# Nanobody variants against a VRR-NUC domain-containing protein

The target was a VRR-NUC domain-containing protein.

Target sequence: MLDDEPMIELEGDRKKGKVEKRKLLERDIENAVCKYARDRYGMKAEKFTSPGRRAVPDRLFTVPCRRQGGFLFFIEFKAPGKKPTEKQERDHEERRQMGCKVFVVDDIDRGKKIVDAMYAFASEL

Starting nanobody, numbered sequentially along its chain: QLQLVESGGGLVQAGGSMRLSCAASRNVADLIVGWHRQAPGKQRELVAKILYTVTAYADSVKGRFTISRDNTKNTVYLQMNSLKVEDTAVYYCAARNPTTRKPYWGQGTQVTVSS

Computed backbone of the complex, before any changes:
Amino acid sequence: MLDDEPMIELEGDRKKGKVEKRKLLERDIENAVCKYARDRYGMKAEKFTSPGRRAVPDRLFTVPCRRQGGFLFFIEFKAPGKKPTEKQERDHEERRQMGCKVFVVDDIDRGKKIVDAMYAFASEL
Amino acid sequence: QLQLVESGGGLVQAGGSMRLSCAASRNVADLIVGWHRQAPGKQRELVAKILYTVTAYADSVKGRFTISRDNTKNTVYLQMNSLKVEDTAVYYCAARNPTTRKPYWGQGTQVTVSS
């Protein structure tokens, strides 16, 4: 299926003869992008947490490449049109200053483009 | 169709600085854009590349060279500081779509670092 962004309909309710439209959630975007990364490129797309720090990016992606030191990037997922909080922006910028790649994604197609681009970028190093 | 034009090369003393420009005939915001160089008798090597805000550098230039872009001008820059004689080469700009393998190349600009 080519990506129908945003996905308004919840797929689970069709067999009851009732279709409820709902707003695309952050989790829907996150799940779609992570599944794409794993299925298409064999990436790891793991929840990133730090006890006591709530502002950390949502997911750490590990690209399957043989580069010395590896190739990693973070994605913070948001519902469509939503932005990181101030605390999140500070954390993201601190990580960027240390050389980390941190993206903010509120759209499935945009997330997939970033995943494609990061795989291509990593494969050429 | 994409055309790339390098400029800014020339002669510079060792320890000096120089900025190369790569002007693109159309928007390259979604392309991997890189600088490569080829010294006489050597194979062309990647020097630096950029995609979105993500950059990468060859080990030999880390800390001395900075790649950047101005998407309003469709231009990618290579700021070269603390230049060494071994940086002498023809510098080429290349751009490619992340999902394809066909790069577009510029014609190159000569950089000569004298001791």

Each effect was inferred by comparing predicted complexes, so structures and outcomes alike were computed rather than measured.

## Contacts from the three CDR loops

Step 1. K49Y, in the binder's CDR2, was expected to weaken binding relative to the starting design, which served as the reference. Lys49 had lain against target Phe121, Glu124 and Leu125, with a hydrogen bond to the Phe121 backbone and a salt bridge to Glu124. The variant could not be placed reliably on the target, perhaps because tyrosine lacks lysine's charge and flexibility. Lys49 was kept.

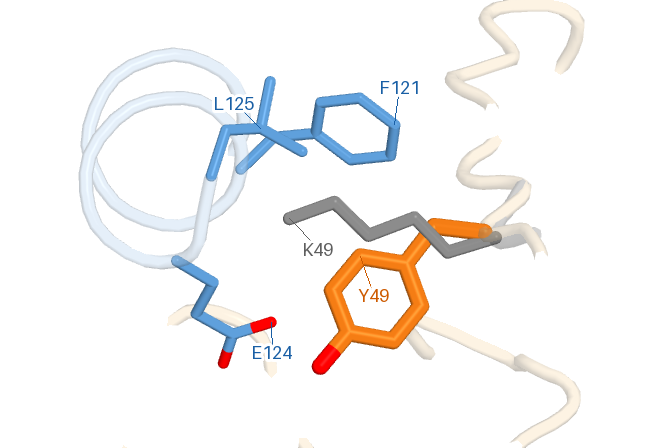
K49Y laid onto the reference pose, with the old side chain in gray, the new one in orange, and target Phe121, Glu124 and Leu125 in blue. In every panel, a dashed line is a polar contact in that particular model; the text counts only contacts that most of the models share.

Step 2. Our model estimated that Y52V, also in CDR2, diminished binding. The ring of binder Tyr52 had rested on Phe103, in a strand of the target, and with valine no dependable arrangement emerged. The short, branched side chain probably could not cover the same surface, and the change was dropped.

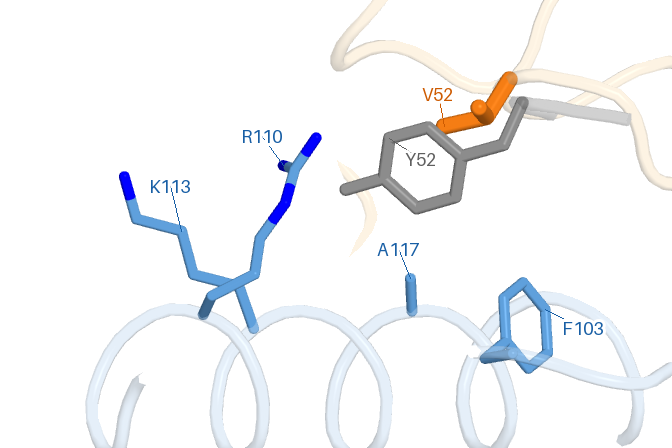
Y52V laid onto the reference pose, with target Phe103, Arg110, Lys113 and Ala117.

Step 3. Due to D30Y in CDR1, the interaction was predicted to be undermined. Binder Asp30 had only grazed target Arg110, yet with tyrosine the geometry of the complex became uncertain. Opposite charges attract without close packing, so the acid may have mattered more than its light contact suggested. Asp30 stayed.

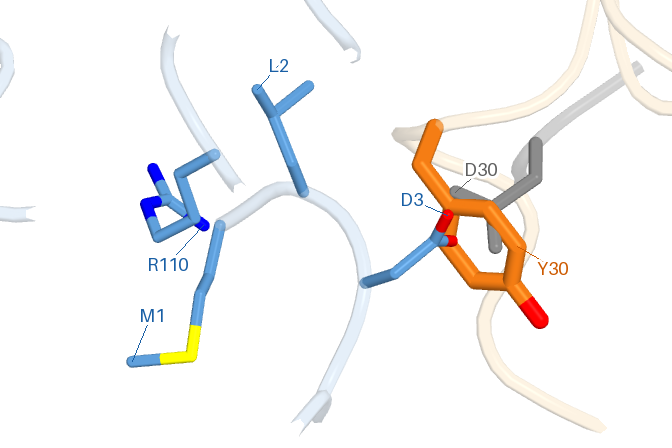
D30Y with target Met1, Leu2, Asp3 and Arg110.

Step 4. In the P98D variant, altered in CDR3, the modelled interaction with the target was weakened. Binder Pro98 had sat against Ala117 on a target helix, whereas the variant had no well-defined position. Aspartate plausibly suffered from bringing a negative charge to a nonpolar contact next to target Asp116. The change was discarded.

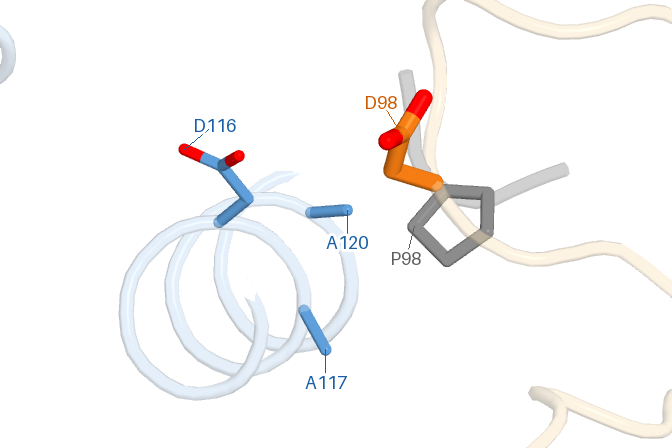
P98D with target Asp116, Ala117 and Ala120.

Step 5. Set against the reference, the V54I variant was predicted to bind tighter. In CDR2, Val54 had touched target Lys101, Met118 and Phe121; isoleucine held these contacts and also reached Phe103. Its extra carbon seemed to fill nonpolar space where the target's strand and helix meet. The V54I design became the reference.

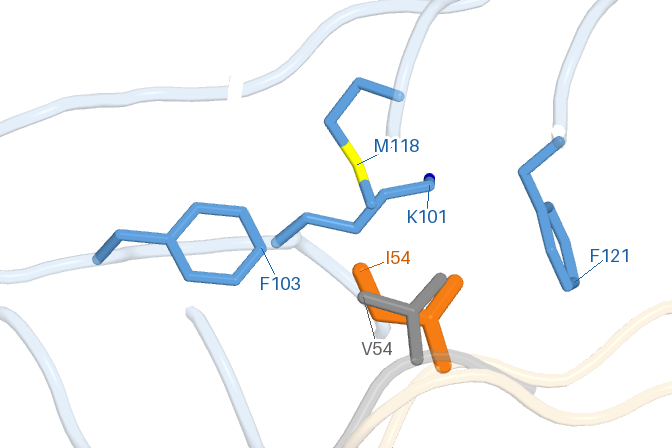
V54I with target Lys101, Phe103, Met118 and Phe121.

Step 6. P98T was expected to leave binding about as it was. Threonine met target Ala117 as proline had, although neighboring binder Thr99 lost its packing against target Asp116. This CDR3 position apparently accepted another small, uncharged residue in place of the proline ring. With no clear gain, Pro98 was retained.

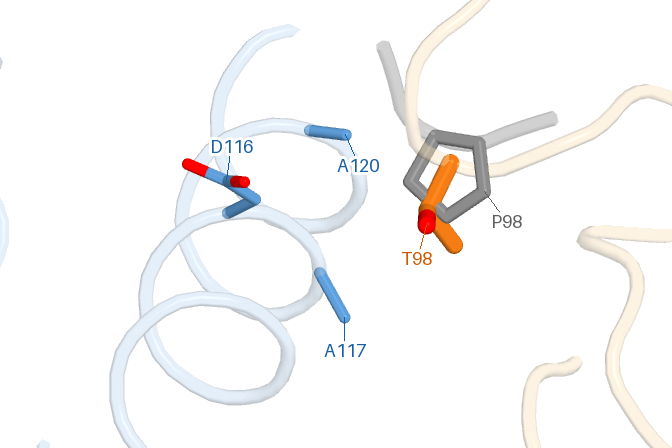
P98T with target Asp116, Ala117 and Ala120.

## CDR2 at the target's strand and helix

Step 7. Our model estimated that Y52D reduced binding. In the reference carrying Ile54, binder Tyr52 leaned on both Phe103 and Met118 of the target. The aspartate variant yielded no trustworthy complex. A short, charged group is costly to strip of water and was probably a poor partner for these hydrophobic residues, so tyrosine stayed.

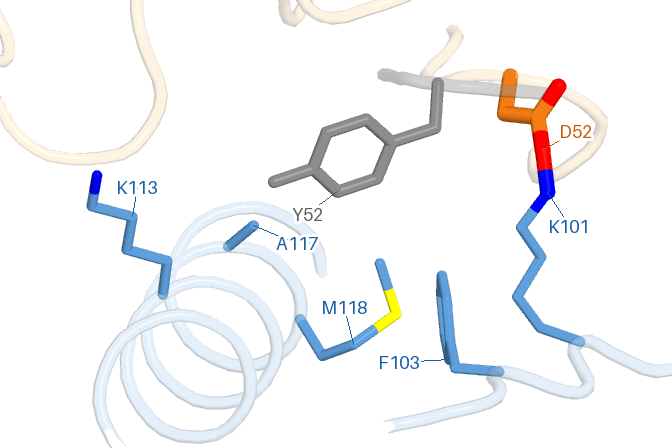
Y52D with target Lys101, Phe103, Lys113, Ala117 and Met118.

Step 8. With Y52R, the computed interaction was undermined. The binder's placement became unclear, leaving no reliable counterpart to the tyrosine's contacts with target Phe103 and Met118. Arginine has ample length, which suggested that reach alone was insufficient; its charge may also have been unwelcome near target Lys113. The change was set aside.

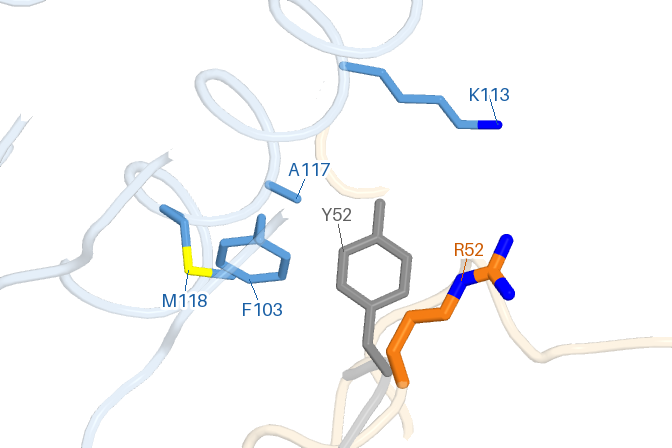
Y52R laid onto the reference pose, with target Phe103, Lys113, Ala117 and Met118.

Step 9. In the Y52A variant, the predicted interaction with the target was weakened. Alanine removed the ring that had covered target Phe103 and Met118, and the model found no convincing way to seat the binder. Since a methyl group adds neither charge nor bulk, the loss pointed to a useful contribution from the tyrosine itself. The reference stood.

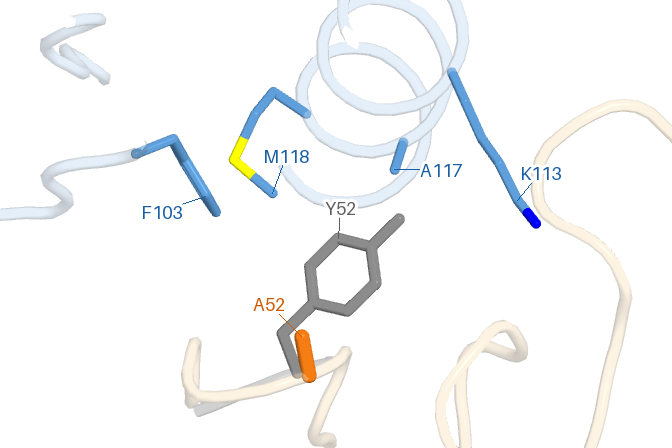
Y52A laid onto the reference pose, with target Phe103, Lys113, Ala117 and Met118.

Step 10. Compared with the reference, the Y52H variant was modelled to bind more weakly. Histidine still offered a flat ring where tyrosine had met target Phe103 and Met118, but the complex was poorly defined. Its smaller, more polar ring was probably inadequate for this hydrophobic patch, and it was not adopted.

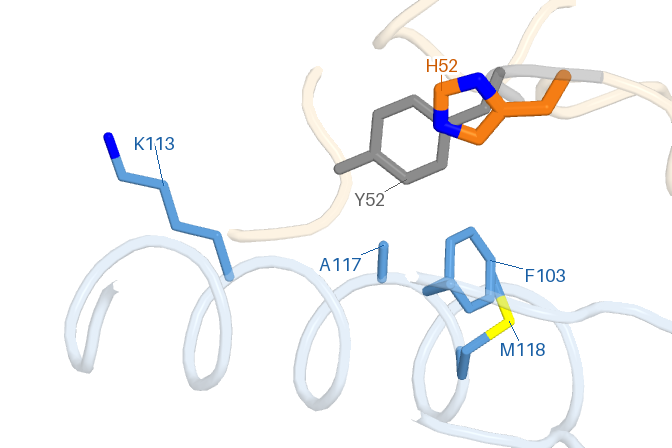
Y52H with target Phe103, Lys113, Ala117 and Met118.

Step 11. I50M, in CDR2, was expected to leave binding essentially unchanged. Isoleucine and methionine each only brushed target Phe121, while the contact between binder Thr99 and target Asp116 dropped out. Exchanging one hydrophobic side chain for another seemed to matter little at such a marginal contact. Ile50 was kept.

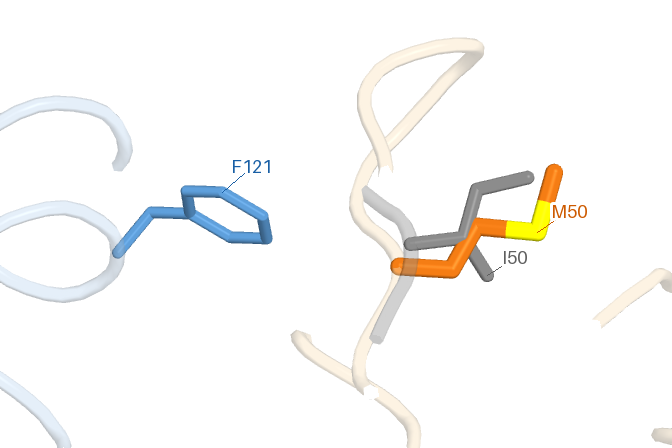
I50M with target Phe121.

Step 12. Our model estimated that Y52V, now made alongside Ile54, greatly diminished binding. The tyrosine's packing against target Phe103 and Met118 gave way to a complex with no settled geometry. The direction agreed with step 2, and the larger side chain at binder position 54 evidently did not make up for the missing ring. Tyr52 remained.

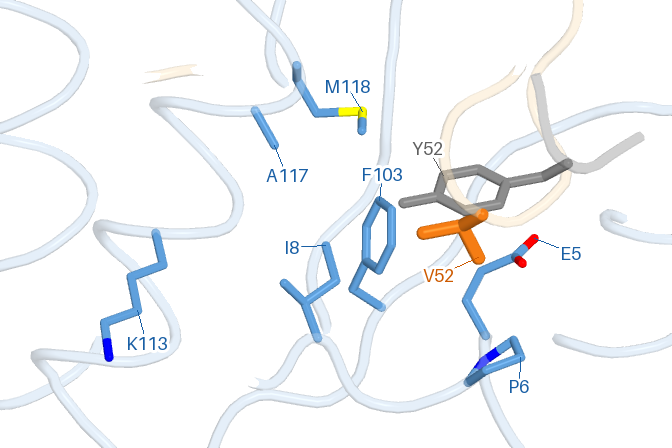
Y52V with target Glu5, Pro6, Ile8, Phe103, Lys113, Ala117 and Met118.

## CDR2 and CDR3 along the target's C-terminal helix and tail

Step 13. Due to P98Y in CDR3, the interaction was predicted to suffer. Tyrosine touched target Asp116 as well as the proline's partner Ala117, but the binder shifted and its Thr99 no longer lay against Asp116. Given that threonine had been tolerated, the ring may have been too bulky to fit without disturbing the rest of the interface. Pro98 stayed.

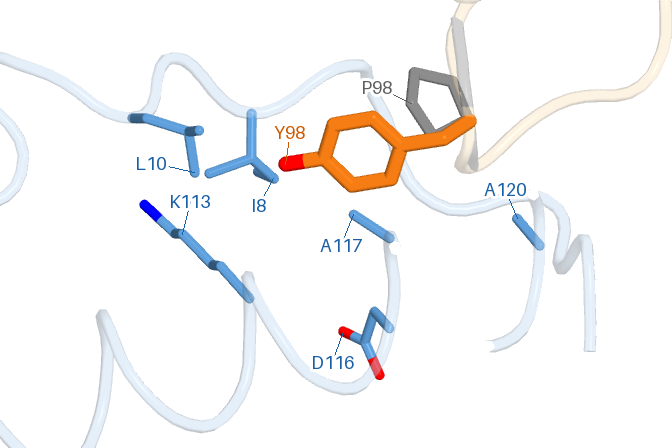
P98Y with the old binder laid onto the new pose, showing target Ile8, Leu10, Lys113, Asp116, Ala117 and Ala120.

Step 14. In the A56I variant, the computed interaction with the target was weakened. The methyl group of Ala56, in CDR2, had sat directly against target Phe121, and with isoleucine the binder could not be positioned with confidence. There was probably too little room for a branched side chain, even a hydrophobic one. The change was dropped.

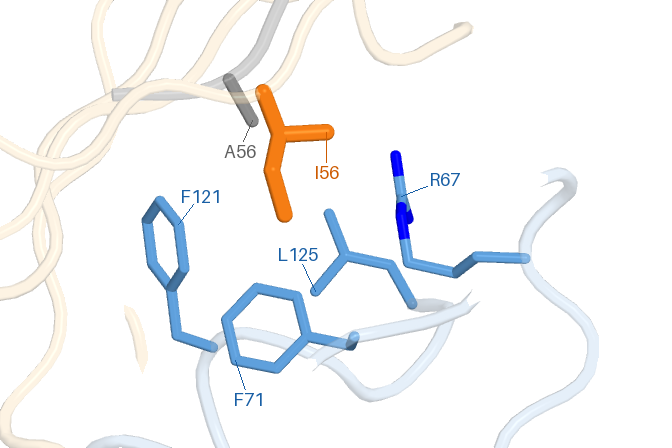
A56I with target Arg67, Phe71, Phe121 and Leu125.

Step 15. Relative to the reference, the I54W variant was predicted to bind less tightly. Binder Ile54 had nestled among target Lys101, Phe103, Met118 and Phe121, whereas tryptophan gave no reliable fit. Together with step 5, this suggested a hollow of limited size, filled better by isoleucine than by valine but too small for an indole ring. Ile54 was retained.

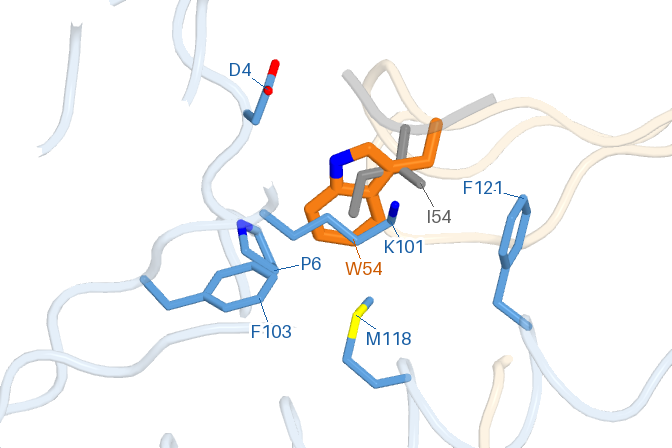
I54W with target Asp4, Pro6, Lys101, Phe103, Met118 and Phe121.

Step 16. T55Y, in CDR2, was expected to leave binding much the same. Tyrosine, like threonine, made only glancing contact with target Phe121, and binder Thr99 lost its packing against target Asp116. Position 55 tolerated added bulk where its two neighbors had not, probably because it pointed mostly away from the target. The change was not carried forward.

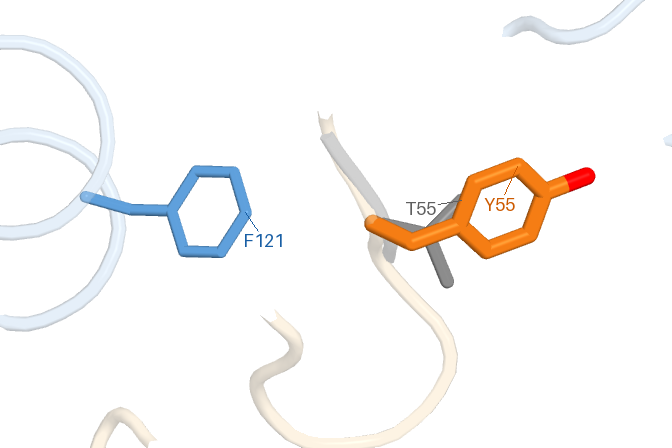
T55Y with target Phe121.

Step 17. Our model estimated that P103R, in CDR3, greatly boosted binding. Binder Pro103 had made no consistent contact with the target, whereas arginine formed a salt bridge with Glu124 in the target's tail. Elsewhere, binder Asp30 gained a salt bridge to target Arg110, and binder Thr99 exchanged its packing against target Asp116 for a hydrogen bond.

Binder Arg101 also came close to target Arg40, a pairing of like charges that the gains apparently outweighed. The benefit may have come from the new charge, from freeing the backbone of proline's constraint, or from both. The design carrying V54I and P103R became the reference.

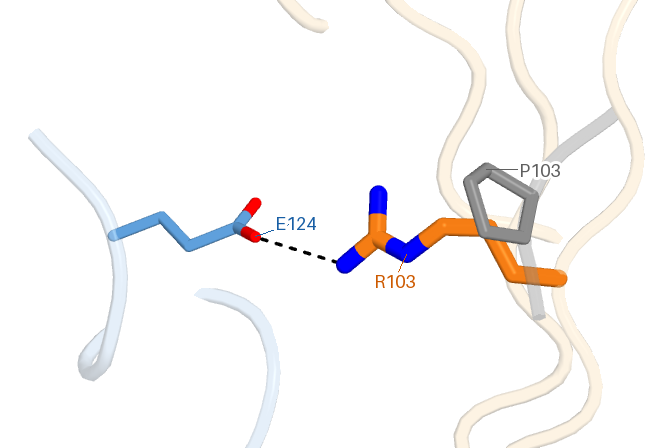
P103R with target Glu124.

Step 18. Due to L51V in CDR2, the interaction was predicted to be reinforced. Leucine had contacted target Ala117 and Phe121, and valine kept only Phe121. However, binder Asp30 gained a salt bridge to target Lys113, binder Tyr52 reached target Ile114, and binder Ile54 regained a contact with target Phe103 that had lapsed in the reference. The shorter side chain may have let the surrounding residues settle closer to the target. The change was kept.

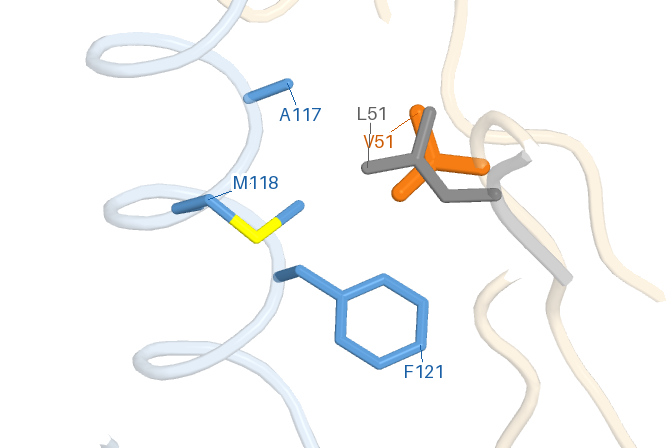
L51V with target Ala117, Met118 and Phe121.

## The whole interface

The best design overall combined L51V, V54I and P103R, and was predicted to bind far better than the starting nanobody, with a confidently modelled interface.

Final sequence: QLQLVESGGGLVQAGGSMRLSCAASRNVADLIVGWHRQAPGKQRELVAKIVYTITAYADSVKGRFTISRDNTKNTVYLQMNSLKVEDTAVYYCAARNPTTRKRYWGQGTQVTVSS

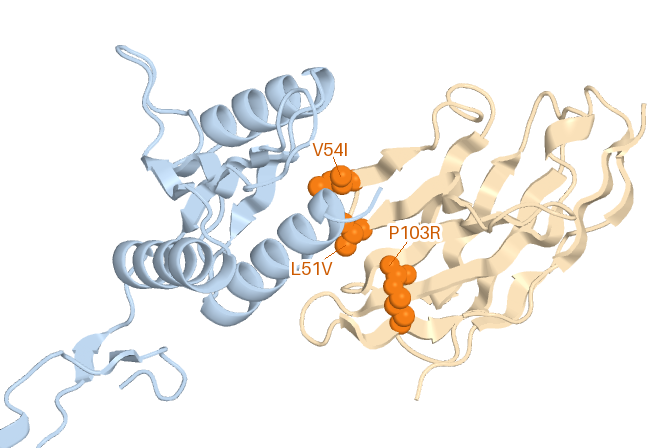
The whole final complex, with the target in pale blue, the binder in pale orange, and the side chains changed by L51V, V54I and P103R as orange spheres.

The predictions favored a closely fitted hydrophobic center over target Phe103, Met118 and Phe121. At binder position 52, tyrosine outperformed every replacement tried, and in the final complex it spanned target Phe103, Arg110, Ile114, Ala117 and Met118. Position 54 did best with a medium-sized aliphatic side chain, isoleucine, while positions 51 and 56 favored the smaller valine and alanine against target Phe121. Binder Ile32 and Leu46 added packing but were never varied.

Around that center, the predictions favored complementary charges. Binder Asp30 paired with target Arg110 and Lys113, and binder Arg96 and Arg103 paired with target Glu124. Lysine was preferred to tyrosine at binder position 49, where it finally hydrogen-bonded to the backbone of target Phe121 and Glu124 without its initial salt bridge. Near target Asp116 and Ala117, a compact, uncharged residue suited binder position 98, with Thr99 supplying a hydrogen bond beside it.

The changes to avoid, by these predictions, were removing the tyrosine at binder position 52, overfilling positions 54, 56 or 98, placing an acid at 98, and trading the charged residues at 30 or 49 for tyrosine. The substitutions tried at positions 50 and 55 were tolerated but offered no expected gain in binding.